# Side-chain swaps in an antibody Fv against a RelE/ParE toxin

The target is a type II toxin-antitoxin system RelE/ParE family toxin from Actinomycetes.

Target sequence: MRYDTVFRPEARAEIRKLPRNVAVKVFRKLPELENDPWAFGTTALVGNPEVRRLRVLAYRVIYTVEQGRMIIWAVHVGHRSDVYD

Starting Fv, numbered sequentially along each chain: VH: EVQLQQSGAELVRPGALVKLSCKASGFNLYYFSIHWVKQRPEQGLELIGWIDTLYRSLIYDPKFQDKASITADTSSNTAYLQLSSLTSEDTAVYYCARESYLTLIYWGQGTTLTVSS VL: DIKMTQSPSSMSASLGESVTITCKASRDIEGWLSWYQQKPWKSPKTLIYYTDDLKDGVPSRFSGSGSGQDYSLTISSLESDDTATYYCLQDYDKIYTFGSGTKLELK

A model of the two together, with the target as the first chain:
Amino acid sequence: MRYDTVFRPEARAEIRKLPRNVAVKVFRKLPELENDPWAFGTTALVGNPEVRRLRVLAYRVIYTVEQGRMIIWAVHVGHRSDVYD
Amino acid sequence: EVQLQQSGAELVRPGALVKLSCKASGFNLYYFSIHWVKQRPEQGLELIGWIDTLYRSLIYDPKFQDKASITADTSSNTAYLQLSSLTSEDTAVYYCARESYLTLIYWGQGTTLTVSS
Amino acid sequence: DIKMTQSPSSMSASLGESVTITCKASRDIEGWLSWYQQKPWKSPKTLIYYTDDLKDGVPSRFSGSGSGQDYSLTISSLESDDTATYYCLQDYDKIYTFGSGTKLELK
């Protein structure tokens, strides 16, 4: 099943402010997630299992999965414990 | 499969009004912005404006603000471009396009508008 | 609005050569630059977004580069199928603006 990516306004603004190398990696990961939003390297958020997280270097992409859509809510610097857990 | 199917060619007289359609299939128009692009014969591409129903955004390039009216009907999954007070300068191919990855990815086939006296 | 100065307006090249098309933005667009290919009587086709990200299915002989105000599209190992008009697009601002286009013909 293929999913369509939708950016919330806040996430759109955050992506435009990312360091270039991070933004490139985010965009290159999106096609893989559109085929499988639960792909290896993604995790559920503790305390809210419907919210998913993808790590890109020091950054996190926060998203939810709906019928046929992947909703990107935020892209921000990850907490240190999130990086190594 | 994402597709944008545009309405057929139009031949109209100066001063008339025309409404062009762009029917989406394979996605819900509510969640994606639709852009309209003009291309005059042997000339480049110009953005007219875009509509985003989810965020209630409707933006026009200033040069088209008094010429164009963009609407969308989510029940029919169709976007519309209305052009008024037509002149020969409006003779062009008009494209609709859906944004993805923060740029225009899916394009309609274009609608040819000819304004002829 | 952001003006895009694209050059050259047209060019001829031979099979197997490399060509480079440039776009200059009137201000820093932070890499938010896409490249499109358009063949006669066809709608534009996306080649590259965000400076150098190749859209799926686009041959690797197409490449993008640049930063700030200055961007380029390079087509290496030209094939006859590359005969087309190429456009850059800044997608940094609320209102996207296209370059004027570059018509590429193979001799």

All structures and binding effects described here come from computational prediction, not laboratory measurement.

## Heavy-chain Y to H at position 101

With Y to H introduced at heavy-chain position 101, predicted affinity falls. In CDR-H3, Y101 rests against the target's F27, L30 and E34 and hydrogen-bonds to E34. The histidine candidate cannot be placed reliably on the target. A smaller, more polar ring probably covers this surface less well, and the starting Fv remains the working design.

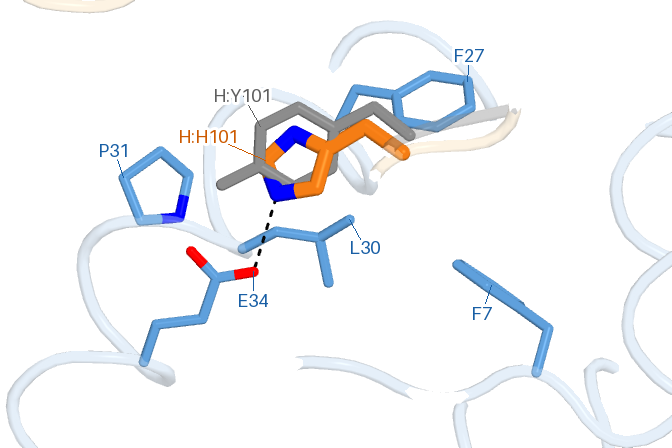
Heavy-chain Y to H at position 101, with the old side chain gray, the new one orange, and target residues including F27, L30 and E34 blue. These views use one predicted model apiece and draw its polar contacts as dashes; the text follows the consensus of the predictions, so the two can differ.

## Heavy-chain Y to V at position 31

With Y to V installed at heavy-chain position 31, the Fv is expected to be an inferior binder. Y31 in CDR-H1 lies against the target's R69 and hydrogen-bonds to it. The candidate's binding geometry is uncertain, but valine has neither the reach nor the hydroxyl for that interaction, which may explain the loss. Y31 stays.

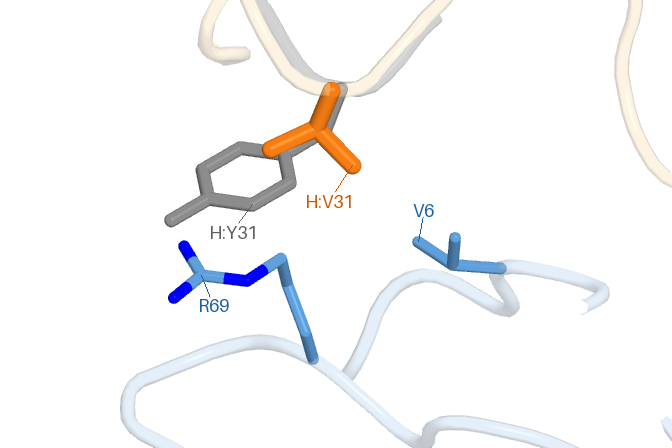
Heavy-chain Y to V at position 31, laid onto the earlier design's pose, beside target V6 and R69.

## Heavy-chain Y to E at position 55, light-chain I to V at position 95

In the predictions, heavy-chain Y to E at position 55 with light-chain I to V at position 95 appears to boost binding. Y55 in CDR-H2 hydrogen-bonds to the backbone of target F7 and leans on R8 and P9. E55 keeps the P9 contact and forms a salt bridge with R8. Light-chain position 95, in CDR-L3, makes no lasting target contact either way.

The new charge pair is a plausible cause, though neither swap is tested alone. Both enter the working design.

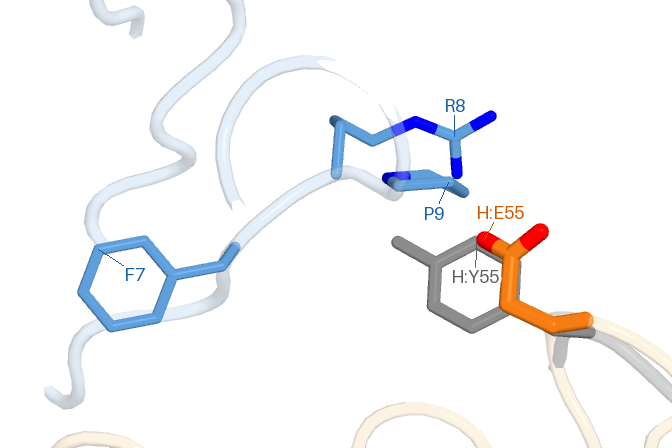
Heavy-chain Y to E at position 55, with target F7, R8 and P9.

## Heavy-chain F to Y at position 32

As a variant of the working design, heavy-chain F to Y at position 32 is a far weaker predicted binder. F32 in CDR-H1 sits against D4 and V6 on a target strand, and the tyrosine candidate finds no dependable pose. The only addition is a hydroxyl, which suggests that the site lacks room or a partner for it. F32 is retained.

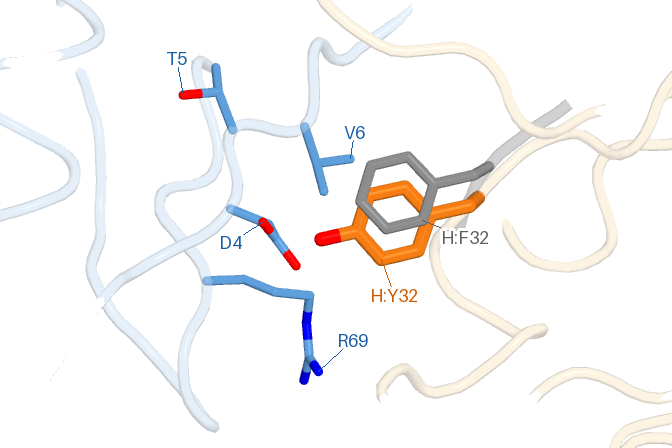
Heavy-chain F to Y at position 32, near target D4, T5, V6 and R69.

## Heavy-chain Y to E at position 101

Once Y to E is introduced at heavy-chain position 101, computed affinity drops sharply, and the swap is discarded. No trustworthy complex emerges. Glutamate would remove the ring from target F27 and L30 and bring a negative charge near E34, both likely penalties.

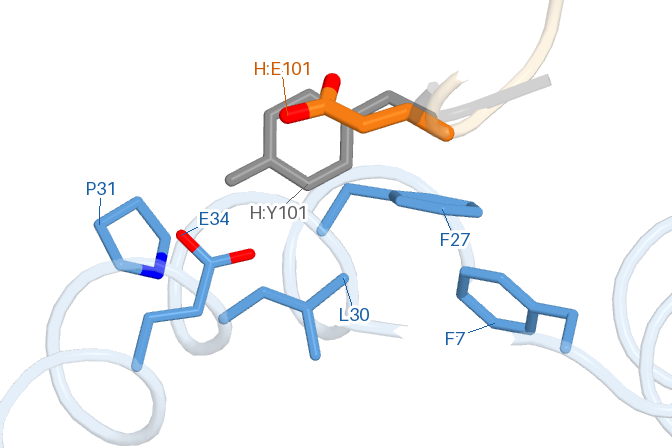
Heavy-chain Y to E at position 101, with target F27, L30 and E34.

## Heavy-chain L to F at position 102

With L to F installed at heavy-chain position 102, the Fv is predicted to be a far superior binder. In the working design, this CDR-H3 leucine touches target F7, R12, R16 and F27. Phenylalanine keeps those contacts and also reaches I15.

Arginine has a long hydrocarbon stem, so this pocket is more hydrophobic than its charges suggest, and the larger ring probably fills it better. F102 joins the working design.

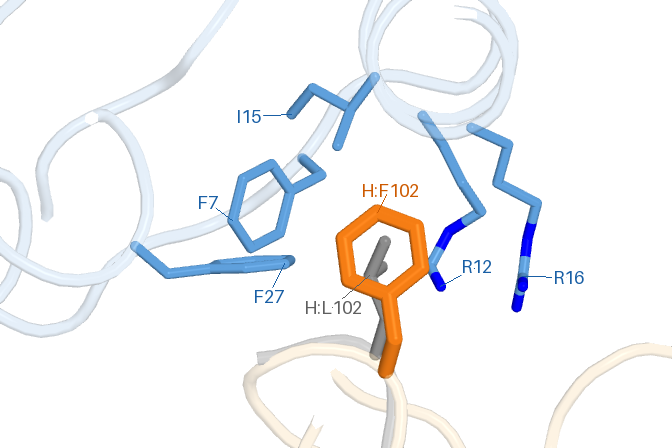
Heavy-chain L to F at position 102, among target F7, R12, I15, R16 and F27.

## Heavy-chain T to L at position 53, light-chain D to N at position 91

According to the modelling, heavy-chain T to L at position 53 with light-chain D to N at position 91 appears to improve binding. Heavy-chain position 53, in CDR-H2, has no steady hold on the target before or after. Light-chain position 91, in CDR-L3, keeps its backbone hydrogen bond to target R16.

Elsewhere, heavy-chain Y101 gains contact with target T5, while light-chain Y50 loses its backbone hydrogen bond to R20. These shifts do not clearly explain the gain. Both swaps are carried forward.

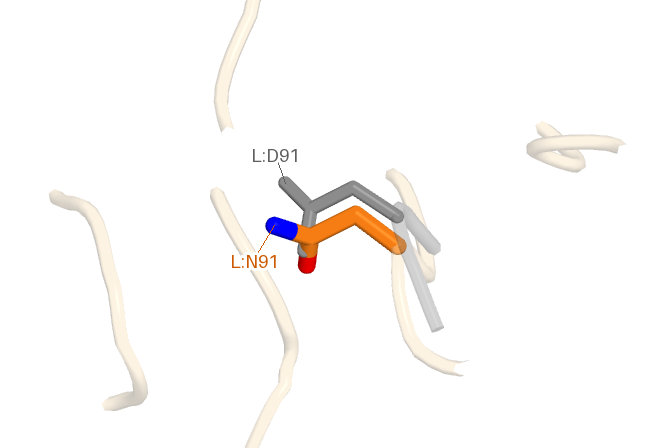
Light-chain D to N at position 91, with no target residue close enough to be drawn.

## Heavy-chain F to Q at position 32, light-chain D to S at position 52

The candidate pairing heavy-chain F to Q at position 32 with light-chain D to S at position 52 is a much weaker binder in the model. Q32 hydrogen-bonds to the backbone of target T5 but gives up the ring's packing on D4, T5 and V6. In CDR-L2, S52 loses the salt bridge to target R20.

Heavy-chain E55 gains a salt bridge to R12, while heavy-chain Y101 loses hold of T5 and F7. The new polar contacts apparently cannot offset the losses, and neither swap is kept.

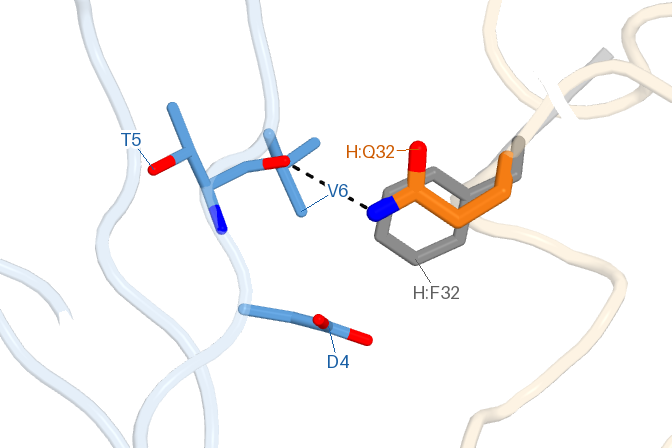
Heavy-chain F to Q at position 32, with target D4, T5 and V6.

## Heavy-chain Y to E at position 101, light-chain Y to K at position 96

With heavy-chain Y to E at position 101 and light-chain Y to K at position 96 introduced, predicted affinity falls steeply. Y101 by now spans target T5, F7, F27, L30, P31 and E34, hydrogen-bonding to T5 and E34. Y96 in CDR-L3 only grazes target R12 and R16.

The candidate has no reliable pose and is dropped. E101 is already costly alone, so the lysine's effect is unknown.

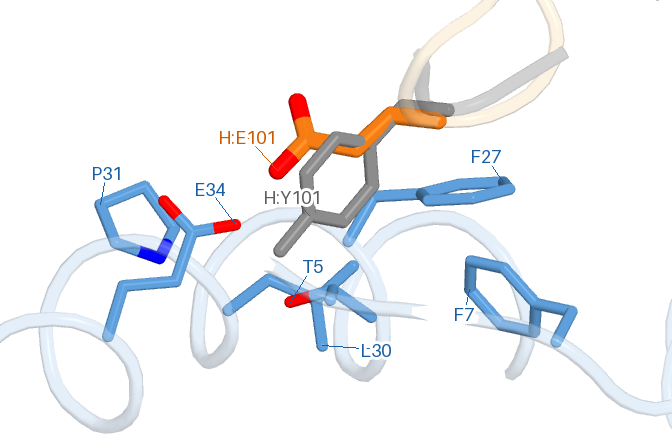
Heavy-chain Y to E at position 101, among target T5, F7, F27, L30, P31 and E34.

## Heavy-chain Y to K at position 101, light-chain Y to Q at position 96

With heavy-chain Y to K at position 101 and light-chain Y to Q at position 96 installed, the Fv is expected to be a markedly inferior binder. K101 retains only the packing on target F27 and L30, forming no salt bridge with E34. Q96 makes no steady target contact.

Although the paired swap clouds attribution, the results at position 101 suggest that a broad ring matters more than charge. Both tyrosines stay.

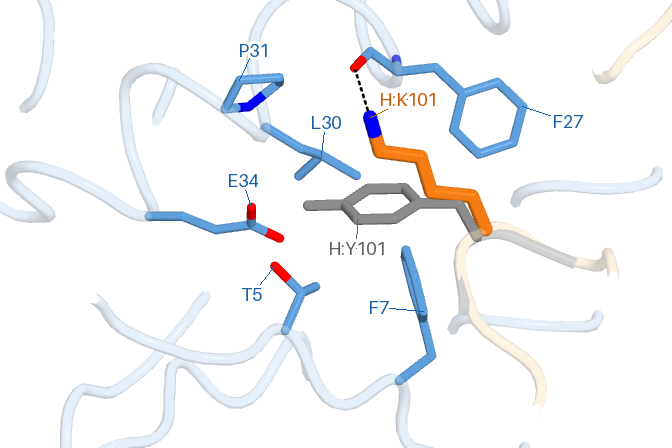
Heavy-chain Y to K at position 101, with target F27, L30, P31 and E34.

## Light-chain Y to E at position 49 and Y to H at position 92

By computation, light-chain Y to E at position 49 with Y to H at position 92 appears to compromise binding severely. Framework residue Y49 rests on target F27, and the backbone of Y92 in CDR-L3 hydrogen-bonds to R16.

The candidate's placement is unresolved. A carboxylate would be a poor neighbour for F27, but either swap could be responsible, and both are set aside.

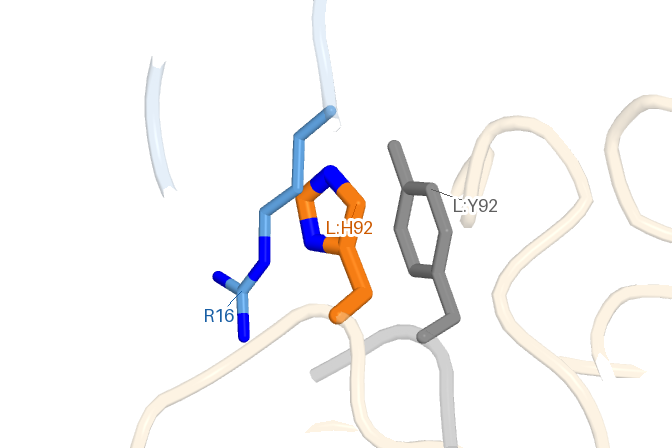
Light-chain Y to H at position 92, beside target R16.

## Heavy-chain F to D at position 102, light-chain D to E at position 52

Relative to the working design, heavy-chain F to D at position 102 with light-chain D to E at position 52 gives a far weaker predicted binder. F102 occupies the pocket lined by target F7, I15 and F27, and D52 pairs with R20.

No convincing pose results. E52 preserves its charge, so a short, charged D102 in a hydrophobic pocket is the likelier cause, though this is not isolated. Neither swap is adopted.

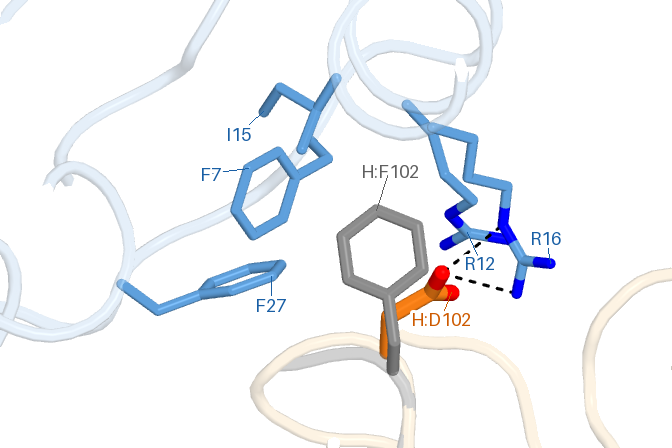
Heavy-chain F to D at position 102, among target F7, R12, I15, R16 and F27.

## Heavy-chain R to Q at position 98 and E to D at position 99

With heavy-chain R to Q at position 98 and E to D at position 99 introduced, modelled affinity drops greatly. In CDR-H3, R98 forms a salt bridge with target D4, and E99 with R12.

The candidate cannot be positioned with confidence. Glutamine removes a charge and aspartate shortens the reach, so both bridges may suffer. The working design is unchanged.

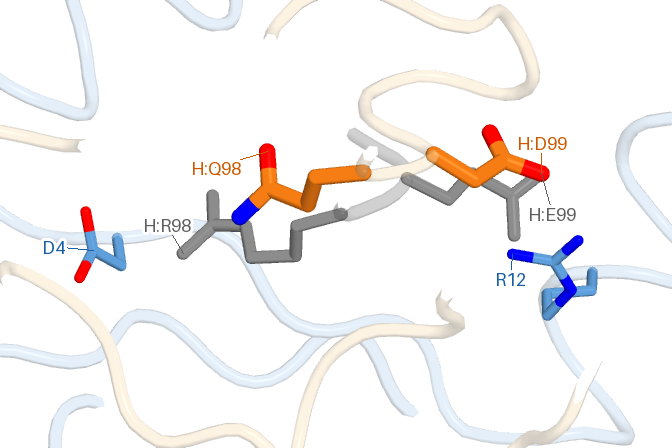
Heavy-chain R to Q at position 98 and E to D at position 99, with target D4 and R12.

## Heavy-chain R to N at position 98, light-chain D to L at position 52

With heavy-chain R to N at position 98 and light-chain D to L at position 52 installed, the Fv is predicted to be a much poorer binder. N98 loses the bridge to target D4, and L52 trades the R20 bridge for contact with V24. Heavy-chain Y101 also slips off T5.

Hydrogen bonds appear from heavy-chain Y31 to R69 and from the light-chain G66 backbone to R20, but they seem not to compensate. The pair is rejected.

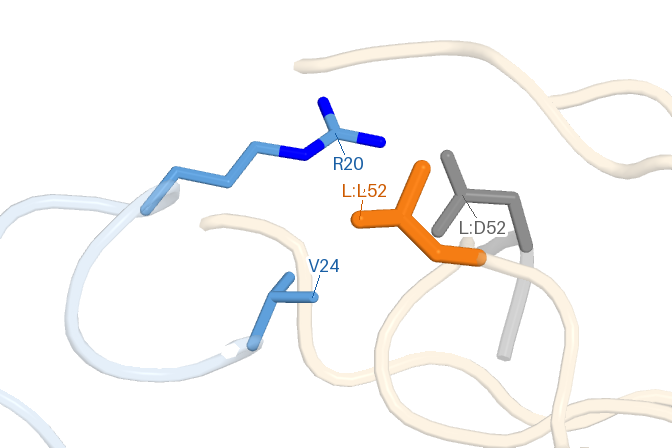
Light-chain D to L at position 52, with target R20 and V24.

## Light-chain D to I at position 53

In the model, light-chain D to I at position 53 appears to strengthen binding. D53 in CDR-L2 forms a salt bridge with target R28, whereas I53 settles against V24 and F27. Light-chain Y50 regains its backbone hydrogen bond to R20, and heavy-chain Y101 releases T5 and F7.

Covering a hydrophobic helix face is probably worth more here than the charge pair. I53 enters the working design.

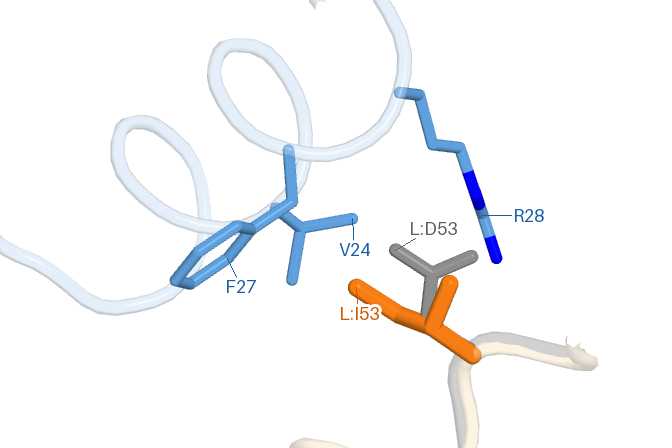
Light-chain D to I at position 53, with target V24, F27 and R28.

## Light-chain D to S at position 52

As a variant of the working design, light-chain D to S at position 52 is predicted to bind about equally well. Serine gives up the bridge to target R20 and just brushes R28. R20 loses its bond to the light-chain Y50 backbone but finds the G66 backbone and T51 on the same chain.

This apparent flexibility suggests that the earlier losses involving position 52 owe more to the accompanying heavy-chain swaps. With no gain, D52 stays.

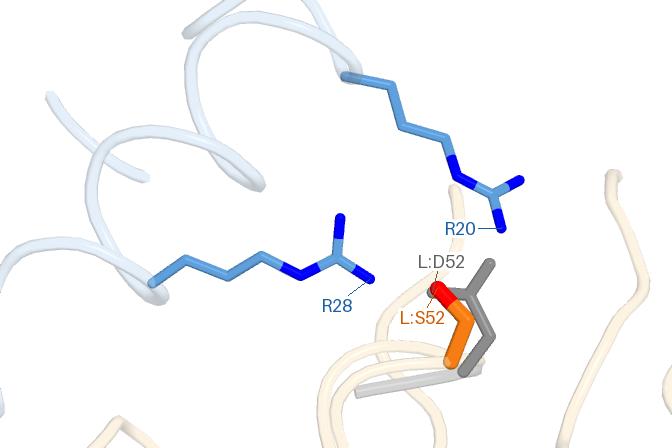
Light-chain D to S at position 52, with target R20 and R28.

## The resulting design

The best design carries heavy-chain L53, E55 and F102 and light-chain I53, N91 and V95. It is predicted to bind far better than the starting Fv, with a confidently modelled interface.

Final sequence: VH: EVQLQQSGAELVRPGALVKLSCKASGFNLYYFSIHWVKQRPEQGLELIGWIDLLERSLIYDPKFQDKASITADTSSNTAYLQLSSLTSEDTAVYYCARESYFTLIYWGQGTTLTVSS VL: DIKMTQSPSSMSASLGESVTITCKASRDIEGWLSWYQQKPWKSPKTLIYYTDILKDGVPSRFSGSGSGQDYSLTISSLESDDTATYYCLQNYDKVYTFGSGTKLELK

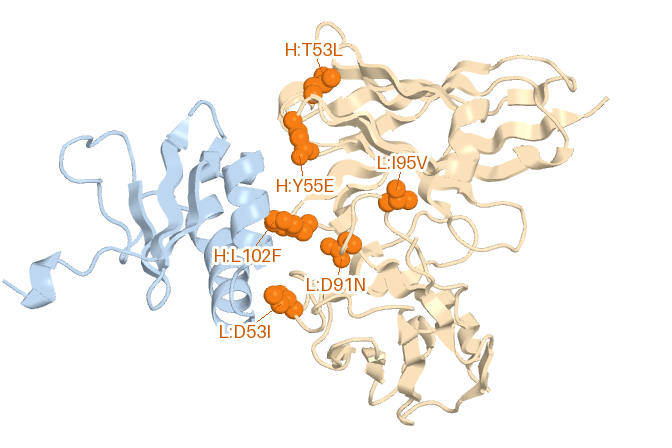
The whole final complex, with the target pale blue, the binder pale orange and the side chains that differ from the start as orange spheres.

## What this target wants

The predictions favor aromatic and hydrophobic coverage around target F27. That means phenylalanine at heavy-chain position 102, tyrosine at heavy-chain 101 and isoleucine at light-chain 53. Light-chain W32, Y49 and Y50 also touch F27, though none is varied alone. On the target's strands, the preferred partners are heavy-chain Y31 against R69 and F32 against D4, T5 and V6.

Heavy-chain R98 and E99, bridging to D4 and R12, look worth preserving, although the evidence comes from paired swaps. Other salt bridges seem negotiable: light-chain D52 can become serine, and heavy-chain E55 retains only its P9 contact in the final model.

The predictions disfavor charged or smaller polar residues in place of the central aromatic rings, and even an added hydroxyl at heavy-chain position 32.